The target is a peptidase C14 caspase domain-containing protein from unclassified Chloroflexota.

Target sequence, possibly a single domain: MVTEKRFALFIATSEYKGSKFKSLPSSVNDVERLGRVLKDPNIDGFMSVKTVANRPTNTVCKAISQFIEDKKQSDVLLVYYSGHGVLDSDGSLCLPLRDTEKRYLSATALEAEFITREMDKKDWDVWC

Starting nanobody, numbered sequentially along the chain: EVQLVESGGGLVQAGGSLRLSCVASGITVSDYSLAWYRQPPGNERDWVATIYEDGIYYADSVKGRFTVSRDNAKNTLYLQMNSLEPEDTATYYCWDENNFIWGQGTLVTVSS

This is the structural model for those sequences.
């Protein structure tokens, strides 16, 4: 019996450079607990679960792009984030990472829209 | 089956040095993101350092004092700890962030 393949990428930040964002030790615990559930074959185990914890923004953005790039349209992809969430001056959701500078939020944080745009690149053909 | 076994902990005076080892089986350390965490007595586990394909990342509290390295021939991850302080007292764990496997830990005690 052929089933769809399921892949997950977890993004967690528990320690932030400097003191502008409060440390979140629970963010790593959250991804650990979720990861064990998703990989359990008794709960339709995921083919793979990858974690990027306590990494700078450019590394995380690259990881997201690489995660999506080698997947098929029939695959189910989950991107999970545990950490702080902050709205920028335009009301866009920003996800601060290890090296995010609060003064330059939009330039140094992971924008939630980045994830959406990268996942949308896999919608190859649009029938109109 | 993935297993991680830490060793090298012990008692050391403040200002001293210690090297911890994490021997991996079931994975190849050069291909995986492995991390060091520590749990001080009565406290939560704190991130210490991670080795990733593009680099090695350190918590601010250990940067400049601790160094992560690996020996691919021995399938071993190392944590070199220099200029130890009493605040570094903790059980140190190796963690495979992709398989969600912890080692059993090795205790480091830094006396003043």
């Amino acid at each position: 019996m052929v089933t769809e393949k399921r892949f997950a990428l977890f993004i967690a930040t528990s320690e932030y450079k400097g003191s502008k964002f409060k440390s979140l030790p629970s963010s790593v615990n959250d991804v650990e607990r979720l990861g064990r559930v998703l990989k359990d074959p008794n709960i339709d185990g995921f083919m793979s679960v990858k974690t990027v914890a306590n990494r700078p923004t450019n590394t995380v953005c690259k990881a997201i792009s690489q995660f999506i790039e080698d997947k098929k349209q029939s695959d189910v992809l989950l991107v999970y984030y545990s950490g702080h969430g902050v709205l920028d001056s335009d009301g866009s959701l920003c996800l601060p990472l290890r090296d995010t500078e609060k003064r330059y939020l939009s330039a140094t944080a992971l924008e939630a829209e980045f994830i959406t745009r990268e996942m949308d690149k896999k919608d190859w053909d649009v029938w109109c | 089956e993935v297993q991680l076994v830490e060793s090298g902990g012990g008692l050391v005076q403040a200002g001293g040095s210690l090297r911890l080892s994490c021997v991996a089986s079931g994975i190849t350390v050069s291909d995986y993101s492995l991390a060091w965490y520590r749990q001080p007595p009565g406290n939560e586990r704190d991130w210490v350092a991670t080795i990733y394909e593009d680099g090695i990342y350190y918590a601010d509290s250990v940067k400049g004092r601790f160094t992560v390295s690996r020996d691919n021939a021995k399938n071993t991850l190392y944590l070199q700890m220099n200029s130890l302080e009493p605040e570094d007292t903790a059980t140190y764990y190796c963690w495979d962030e992709n398989n969600f496997i912890w080692g059993q830990g090795t205790l480091v005690t830094v006396s003043s």

All structures and binding effects here are computed from modelled interfaces rather than measured.

What impact does E97→P have on the nanobody's binding strength?

Prediction: Modelled binding strength falls sharply. In the starting design, our first template, E97 of CDR3 rests against target T51, hydrogen-bonds to it through the backbone and forms a salt bridge with target R55. Proline cannot make that bridge, but the variant has no reliable pose to show whether this is the cause.

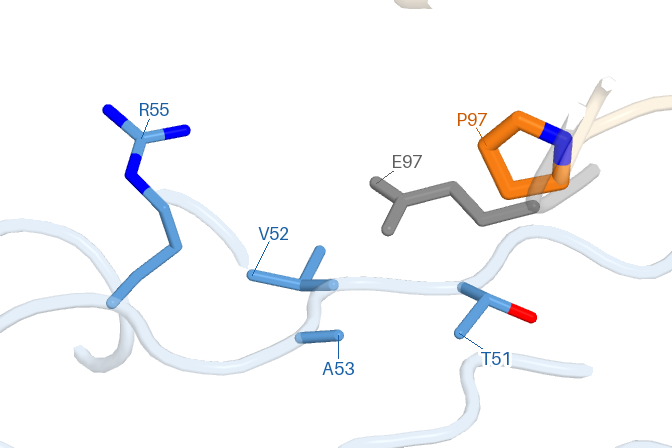
E97→P, with the old side chain gray, the new one orange and target T51, V52, A53 and R55 blue. The close-ups each come from a single predicted structure, whose polar contacts are dashed; the text counts only contacts that most of the models share.

Is the variant with S33→E and N99→D worth pursuing?

Prediction: No, it is expected to bind far worse. The template's S33 hydrogen-bonds to target R55, and its N99 to target K39. Acids opposite those positive charges look reasonable on paper, yet no convincing complex emerges, and the old contacts do not explain why.

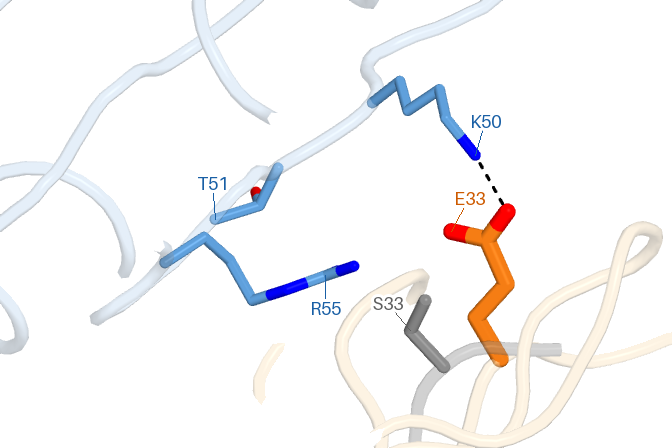
S33→E beside target K50, T51 and R55.

How would Y57→D, E97→A and F100→H change engagement with the target?

Prediction: They greatly weaken modelled engagement. Binder Y57 lies against target R55 and P56, while binder E97 pairs with that same arginine. In CDR3, F100 nestles among target F10, E32, G35, K39 and V49, where a more polar histidine may fit poorly. With three substitutions and no dependable pose, the blame cannot be divided.

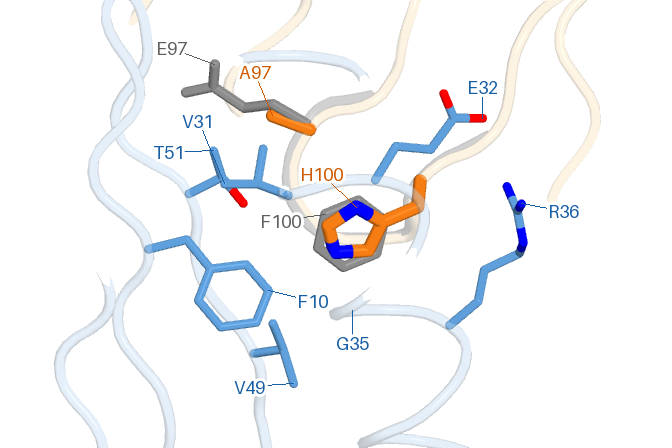
F100→H and E97→A with target F10, E32, G35, V49 and T51.

Do Y57→F, N98→D and F100→H make the nanobody bind better?

Prediction: No, computed binding is much worse. Phenylalanine keeps the ring of binder Y57 but lacks the hydroxyl for its hydrogen bond to target T59. Binder N98, which touches target K50 and bonds to the T51 backbone, becomes charged, and F100 again becomes more polar. Any of these could contribute, and the variant cannot be placed with confidence.

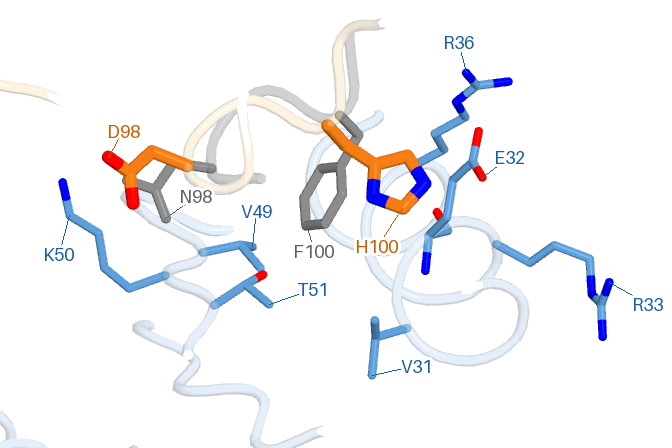
F100→H and N98→D laid onto the template's pose, near target E32, R36, V49, K50 and T51.

Is A59→V any cause for concern?

Prediction: No, it is predicted to enhance binding. The CDR2 alanine only grazes target R98, whereas valine sits against target E15. Its two extra methyl groups probably fill space that alanine leaves open, since even a glutamate offers a hydrocarbon stem to lean on. This variant becomes the template.

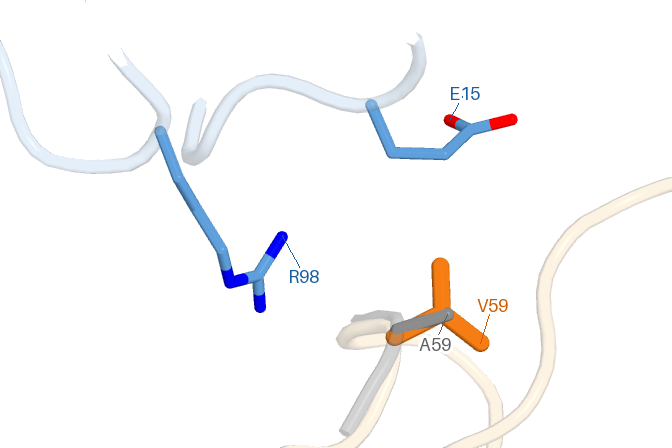
A59→V with target E15 and R98.

What do Y52→F, Y58→F and F100→N do to binding strength?

Prediction: Computed binding strength drops steeply. Binder Y52 contacts target R55 and T59, and binder Y58 makes a backbone hydrogen bond to target R98. Both keep their rings, while F100 trades its ring for a small polar amide. That is the most drastic chemical change, though this variant neither isolates it nor yields a trustworthy pose.

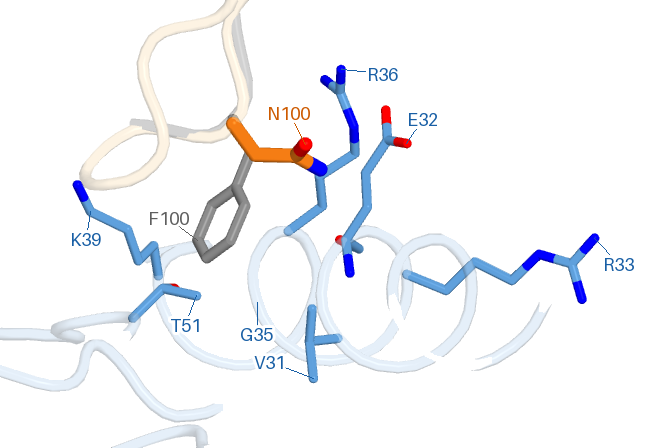
F100→N laid onto the template's pose, among target V31, E32, G35, R36 and K39.

Is the combination of Y57→D, V59→A and N98→D worth taking further?

Prediction: No, it is predicted to bind worse. Binder D57 replaces the tyrosine's packing with salt bridges to target R55 and R98, and binder D98 adds one to target K50. However, A59 no longer reaches target E15, and the binder's Y58 and D60 both lose their bonds to target R98. The new charge pairs apparently fail to cover these losses, which include undoing the helpful valine.

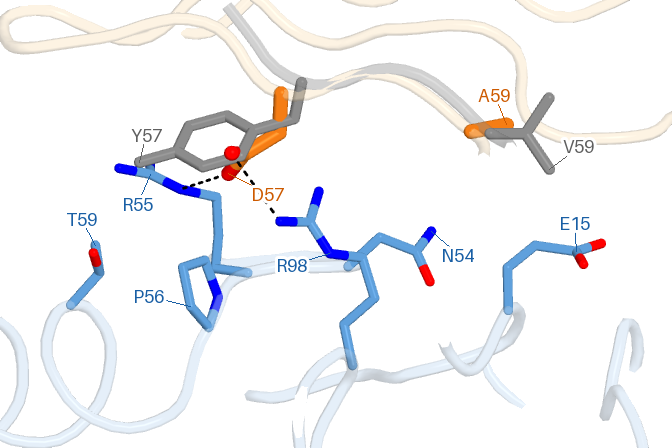
Y57→D and V59→A with target E15, R55, P56 and R98.

How would T50→P, Y52→Q and N98→Y affect engagement?

Prediction: Modelled engagement becomes far weaker. Binder T50 only brushes target R55, but proline there might distort the strand leading into CDR2. The other substitutions remove the ring lying against target R55 and the asparagine that bonds to the target's T51 backbone. No clear pose is available to separate these effects.

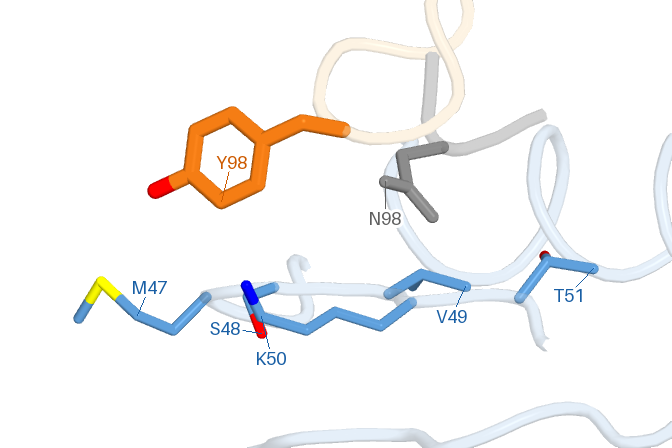
N98→Y beside target M47, S48, V49, K50 and T51.

Does F100→T improve binding?

Prediction: No, predicted binding is far worse. The template's F100 spans target F10, E32, G35, K39 and V49, and makes a backbone hydrogen bond to R36. With threonine as the only change, the nanobody has no well-defined placement. A short, partly polar side chain probably cannot cover the surface that the flat, hydrophobic ring does.

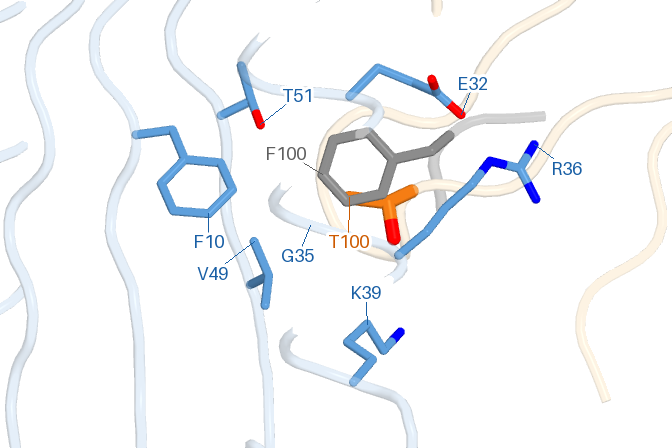
F100→T among target F10, E32, G35, K39 and V49.

Should we have any concern about Y57→W with N99→R?

Prediction: Yes, binding is predicted to worsen. Tryptophan touches target R55 and P56 just as tyrosine does, so its bulk brings no new partner. Binder N99 hydrogen-bonds to target K39, whereas arginine hardly meets that lysine, perhaps because both are positive. Either substitution could be responsible.

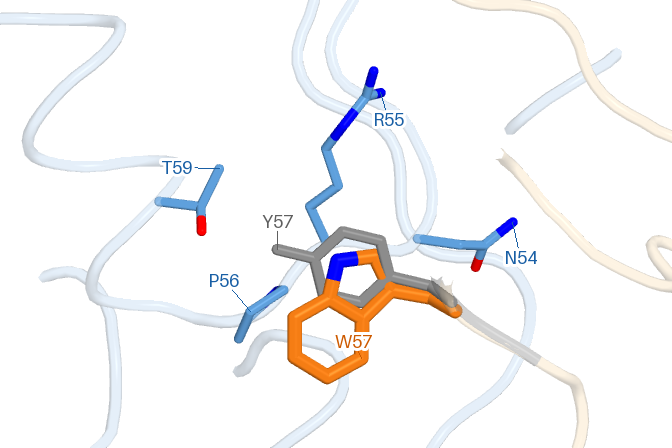
Y57→W with target N54, R55, P56 and T59.

What is the effect of Y58→D and E97→P on binding strength?

Prediction: Modelled binding strength increases. Binder D58 keeps the backbone hydrogen bond to target R98. Binder P97 gives up the salt bridge to target R55 but retains both the packing and the backbone bond to target T51. Elsewhere, binder D54 takes over pairing with target R55, binder D60 pairs with target K17, and binder Y52 bonds to the target's A53 backbone. A close approach of like charges, binder D46 and target E15, also disappears.

The same proline fares very badly in the starting design, so its effect seems to depend on context, here D58 and V59. Both substitutions join the template.

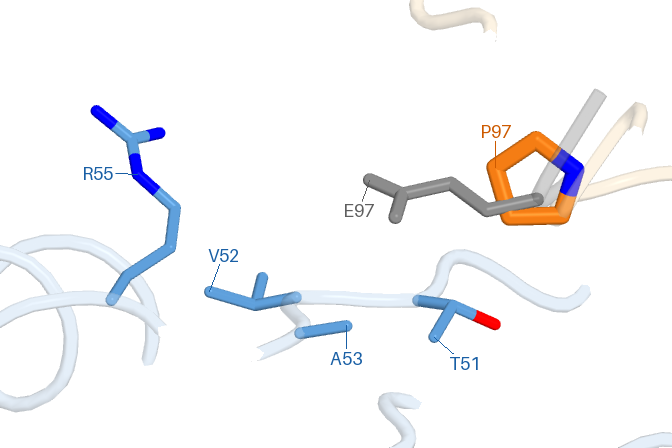
E97→P beside target T51, V52, A53 and R55.

Is a variant carrying Y52→L, P97→E and F100→Y worth pursuing?

Prediction: No, it is expected to bind much worse. Leucine still touches target R55 but drops the bond to the A53 backbone. Glutamate bonds to that backbone and regains the bridge to R55, while binder D54 and D60 lose their bridges to target R55 and K17. Tyrosine at binder position 100 gains a hydrogen bond to target T51 but leaves F10 and V31, suggesting that its hydroxyl draws the ring off this hydrophobic patch. The individual costs remain unresolved.

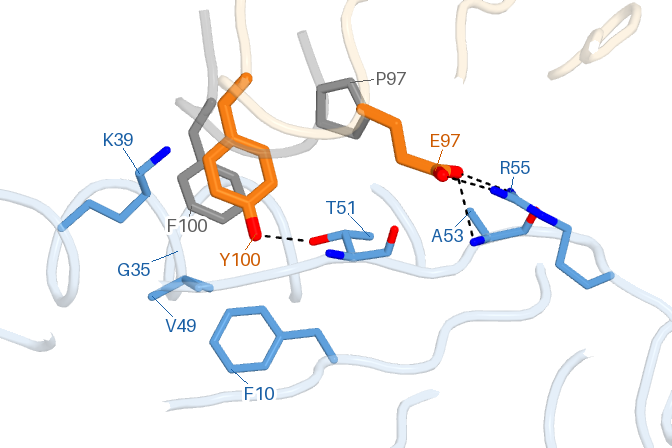
F100→Y and P97→E with target F10, V49, T51, A53 and R55.

How would Y32→N, I56→T and Y57→D alter engagement?

Prediction: They strengthen modelled engagement. Binder positions 32 and 56 have no lasting target contact before or after. Position 57 leaves target R55 and P56 to form a salt bridge with target R98, and binder Y52 gains a bond to the target's N54 backbone. There are costs too: binder K63 comes near the like-charged target R98, and contacts with target P25, K17 and E32 are lost by binder E44, D60 and F100, respectively.

Unlike the earlier variant combining D57 with A59 and D98, this one keeps the bonds from binder positions 58 and 60 to target R98. That may explain the gain, although indirect help from N32 or T56 is possible. All three substitutions enter the template.

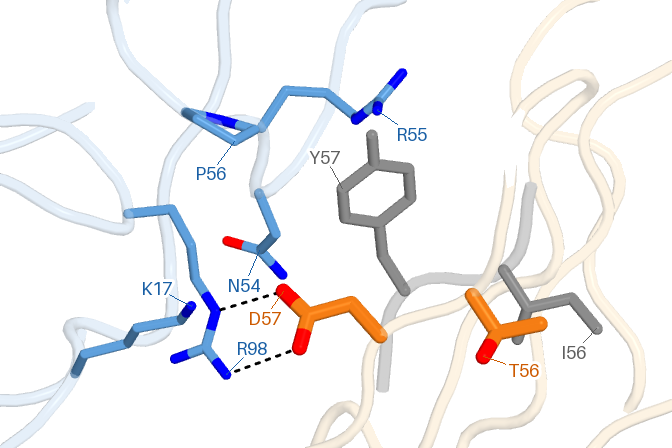
Y57→D and I56→T with target K17, N54, R55, P56 and R98.

Do Y52→F, V59→Y and P97→N make for better binding?

Prediction: No, computed binding is far worse. Phenylalanine lacks the hydroxyl with which binder Y52 can bond to the target backbone at A53 and N54. Tyrosine may crowd target E15, and asparagine may loosen the loop beside target T51. These remain guesses, as the variant has no reliable pose.

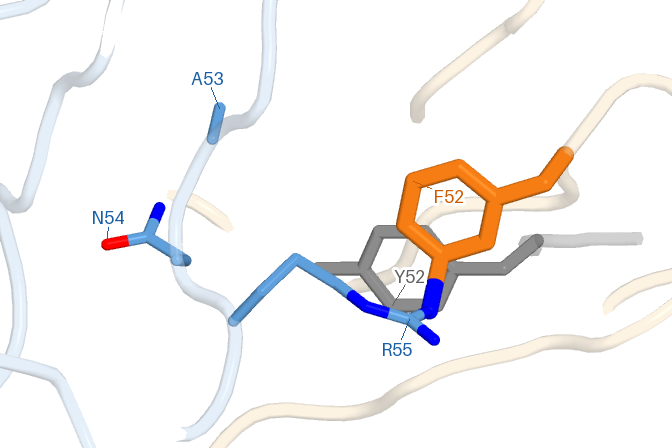
Y52→F beside target A53, N54 and R55.

Is N98→R anything to worry about?

Prediction: Yes, binding is predicted to worsen greatly. The template's N98 hydrogen-bonds to the backbone of target T51, and no convincing complex forms with arginine. The longer side chain may be unable to reproduce that bond, and it could bring positive charge close to target K50.

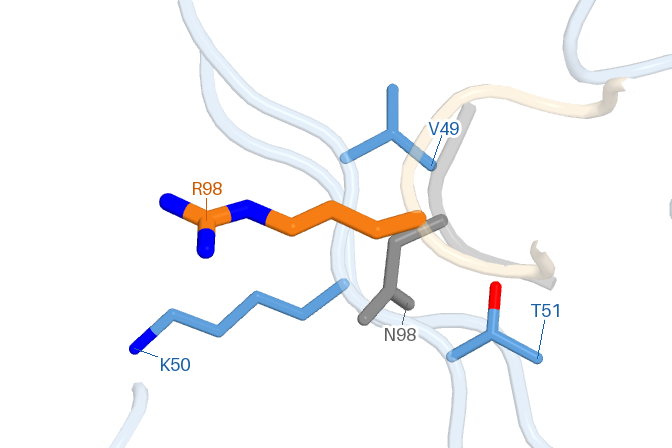
N98→R beside target V49, K50 and T51.

What impact does F100→N have on binding strength?

Prediction: Computed binding strength decreases sharply. Asparagine touches target E32 and bonds to its backbone, but abandons the ring's contacts with target F10, V31, G35, K39 and V49. The interface also shifts: binder E44 and W95 find new contacts, while Y52 loses its bond to target A53 and D54 its bridge to target R55. A hydrogen bond seems a poor exchange for broad hydrophobic packing.

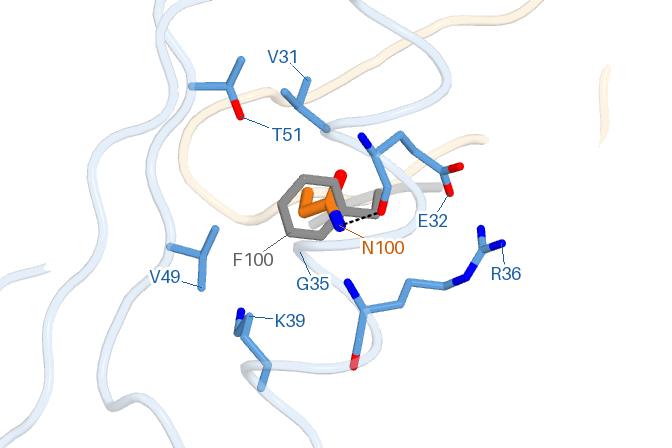
F100→N among target V31, E32, G35, K39 and V49.

Is Y52→N with V59→I worth following up?

Prediction: No, it is predicted to bind much worse. Isoleucine meets target E15 as valine does. Asparagine touches and hydrogen-bonds to target R55, but misses the target backbone at A53 and N54. Its shorter reach is a plausible cause, though the bulkier isoleucine cannot be cleared.

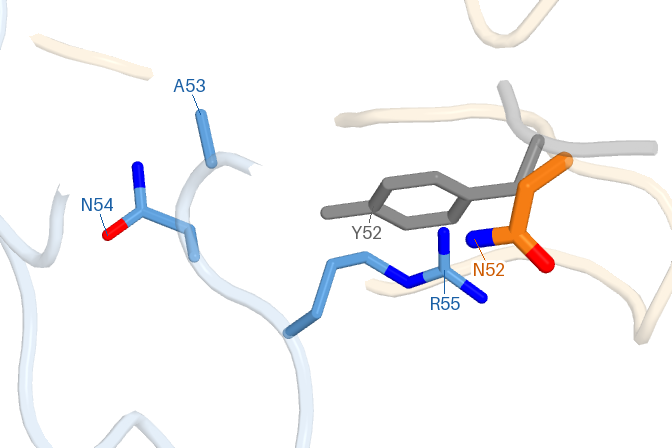
Y52→N with target A53, N54 and R55.

How would P97→V change the nanobody's engagement?

Prediction: It greatly weakens modelled engagement. Valine still rests against target T51, but the backbone hydrogen bond is gone. Binder Y52 loses its bond to target N54, and binder F100 moves from target V31 to E32. In this template, proline may hold CDR3 in a shape that supports contacts beyond its own.

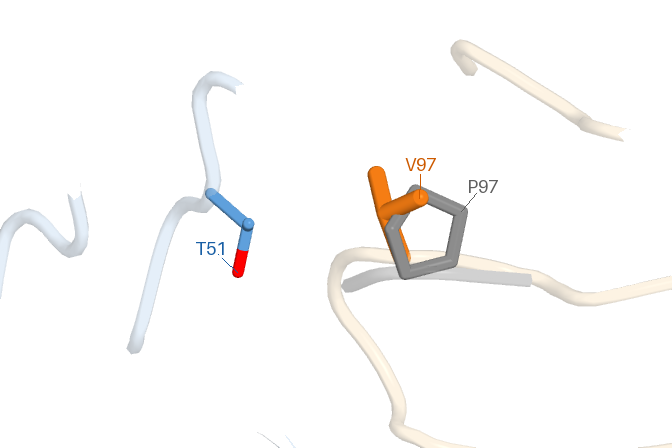
P97→V beside target T51.

Do D54→Q, D57→Q and N99→Y help the nanobody bind?

Prediction: No, binding is expected to be far worse. The template's two aspartates pair with target R55 and R98, and the variant adopts a different pose. Binder Q54 now meets target K39 and M47, binder Q57 meets target D70, K72 and D75, and Y99 has no stable partner. The lost charges may help orient the nanobody, but no single substitution is isolated.

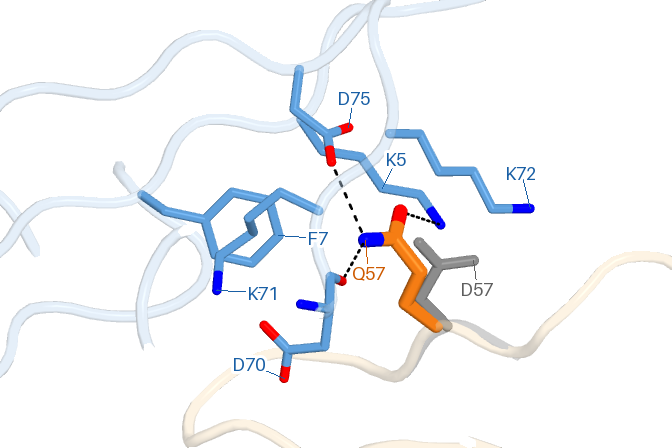
D57→Q with the old binder laid onto the new pose, near target D70, K71, K72 and D75.

The best design overall is the template carrying Y32→N, I56→T, Y57→D, Y58→D, A59→V and E97→P. It is predicted to bind far better than the starting nanobody, with a confidently modelled interface.

Final sequence: EVQLVESGGGLVQAGGSLRLSCVASGITVSDNSLAWYRQPPGNERDWVATIYEDGTDDVDSVKGRFTVSRDNAKNTLYLQMNSLEPEDTATYYCWDPNNFIWGQGTLVTVSS

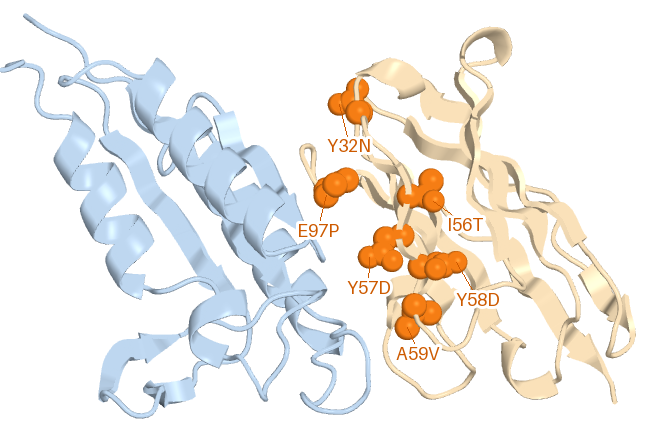
The whole final complex, with the target pale blue, the binder pale orange and side chains that differ from the start as orange spheres.

For this target, the predictions most clearly favor phenylalanine at binder position 100, against target F10, V31, G35, K39 and V49. Threonine and asparagine are each very costly there, and every combination containing histidine or tyrosine also fares badly. Nearby, they favor binder P97 and N98, both hydrogen-bonded to target T51, although proline succeeds only in designs that also carry D58 and V59.

In and around CDR2, the predictions favor acids facing the target's arginines: binder D54 for target R55, and binder D57 and D60 for target R98. Valine at binder position 59 suits target E15. Tyrosine at 52 reaches the target backbone at A53 and N54, though it is never replaced alone. Binder Y37, W47, W95 and W102 supply further aromatic packing, with no alternatives tested.

The predictions argue against small polar residues at binder position 100, arginine at 98 and valine at 97. They also caution against adding salt bridges at the expense of existing contacts, and against judging a substitution from a single template.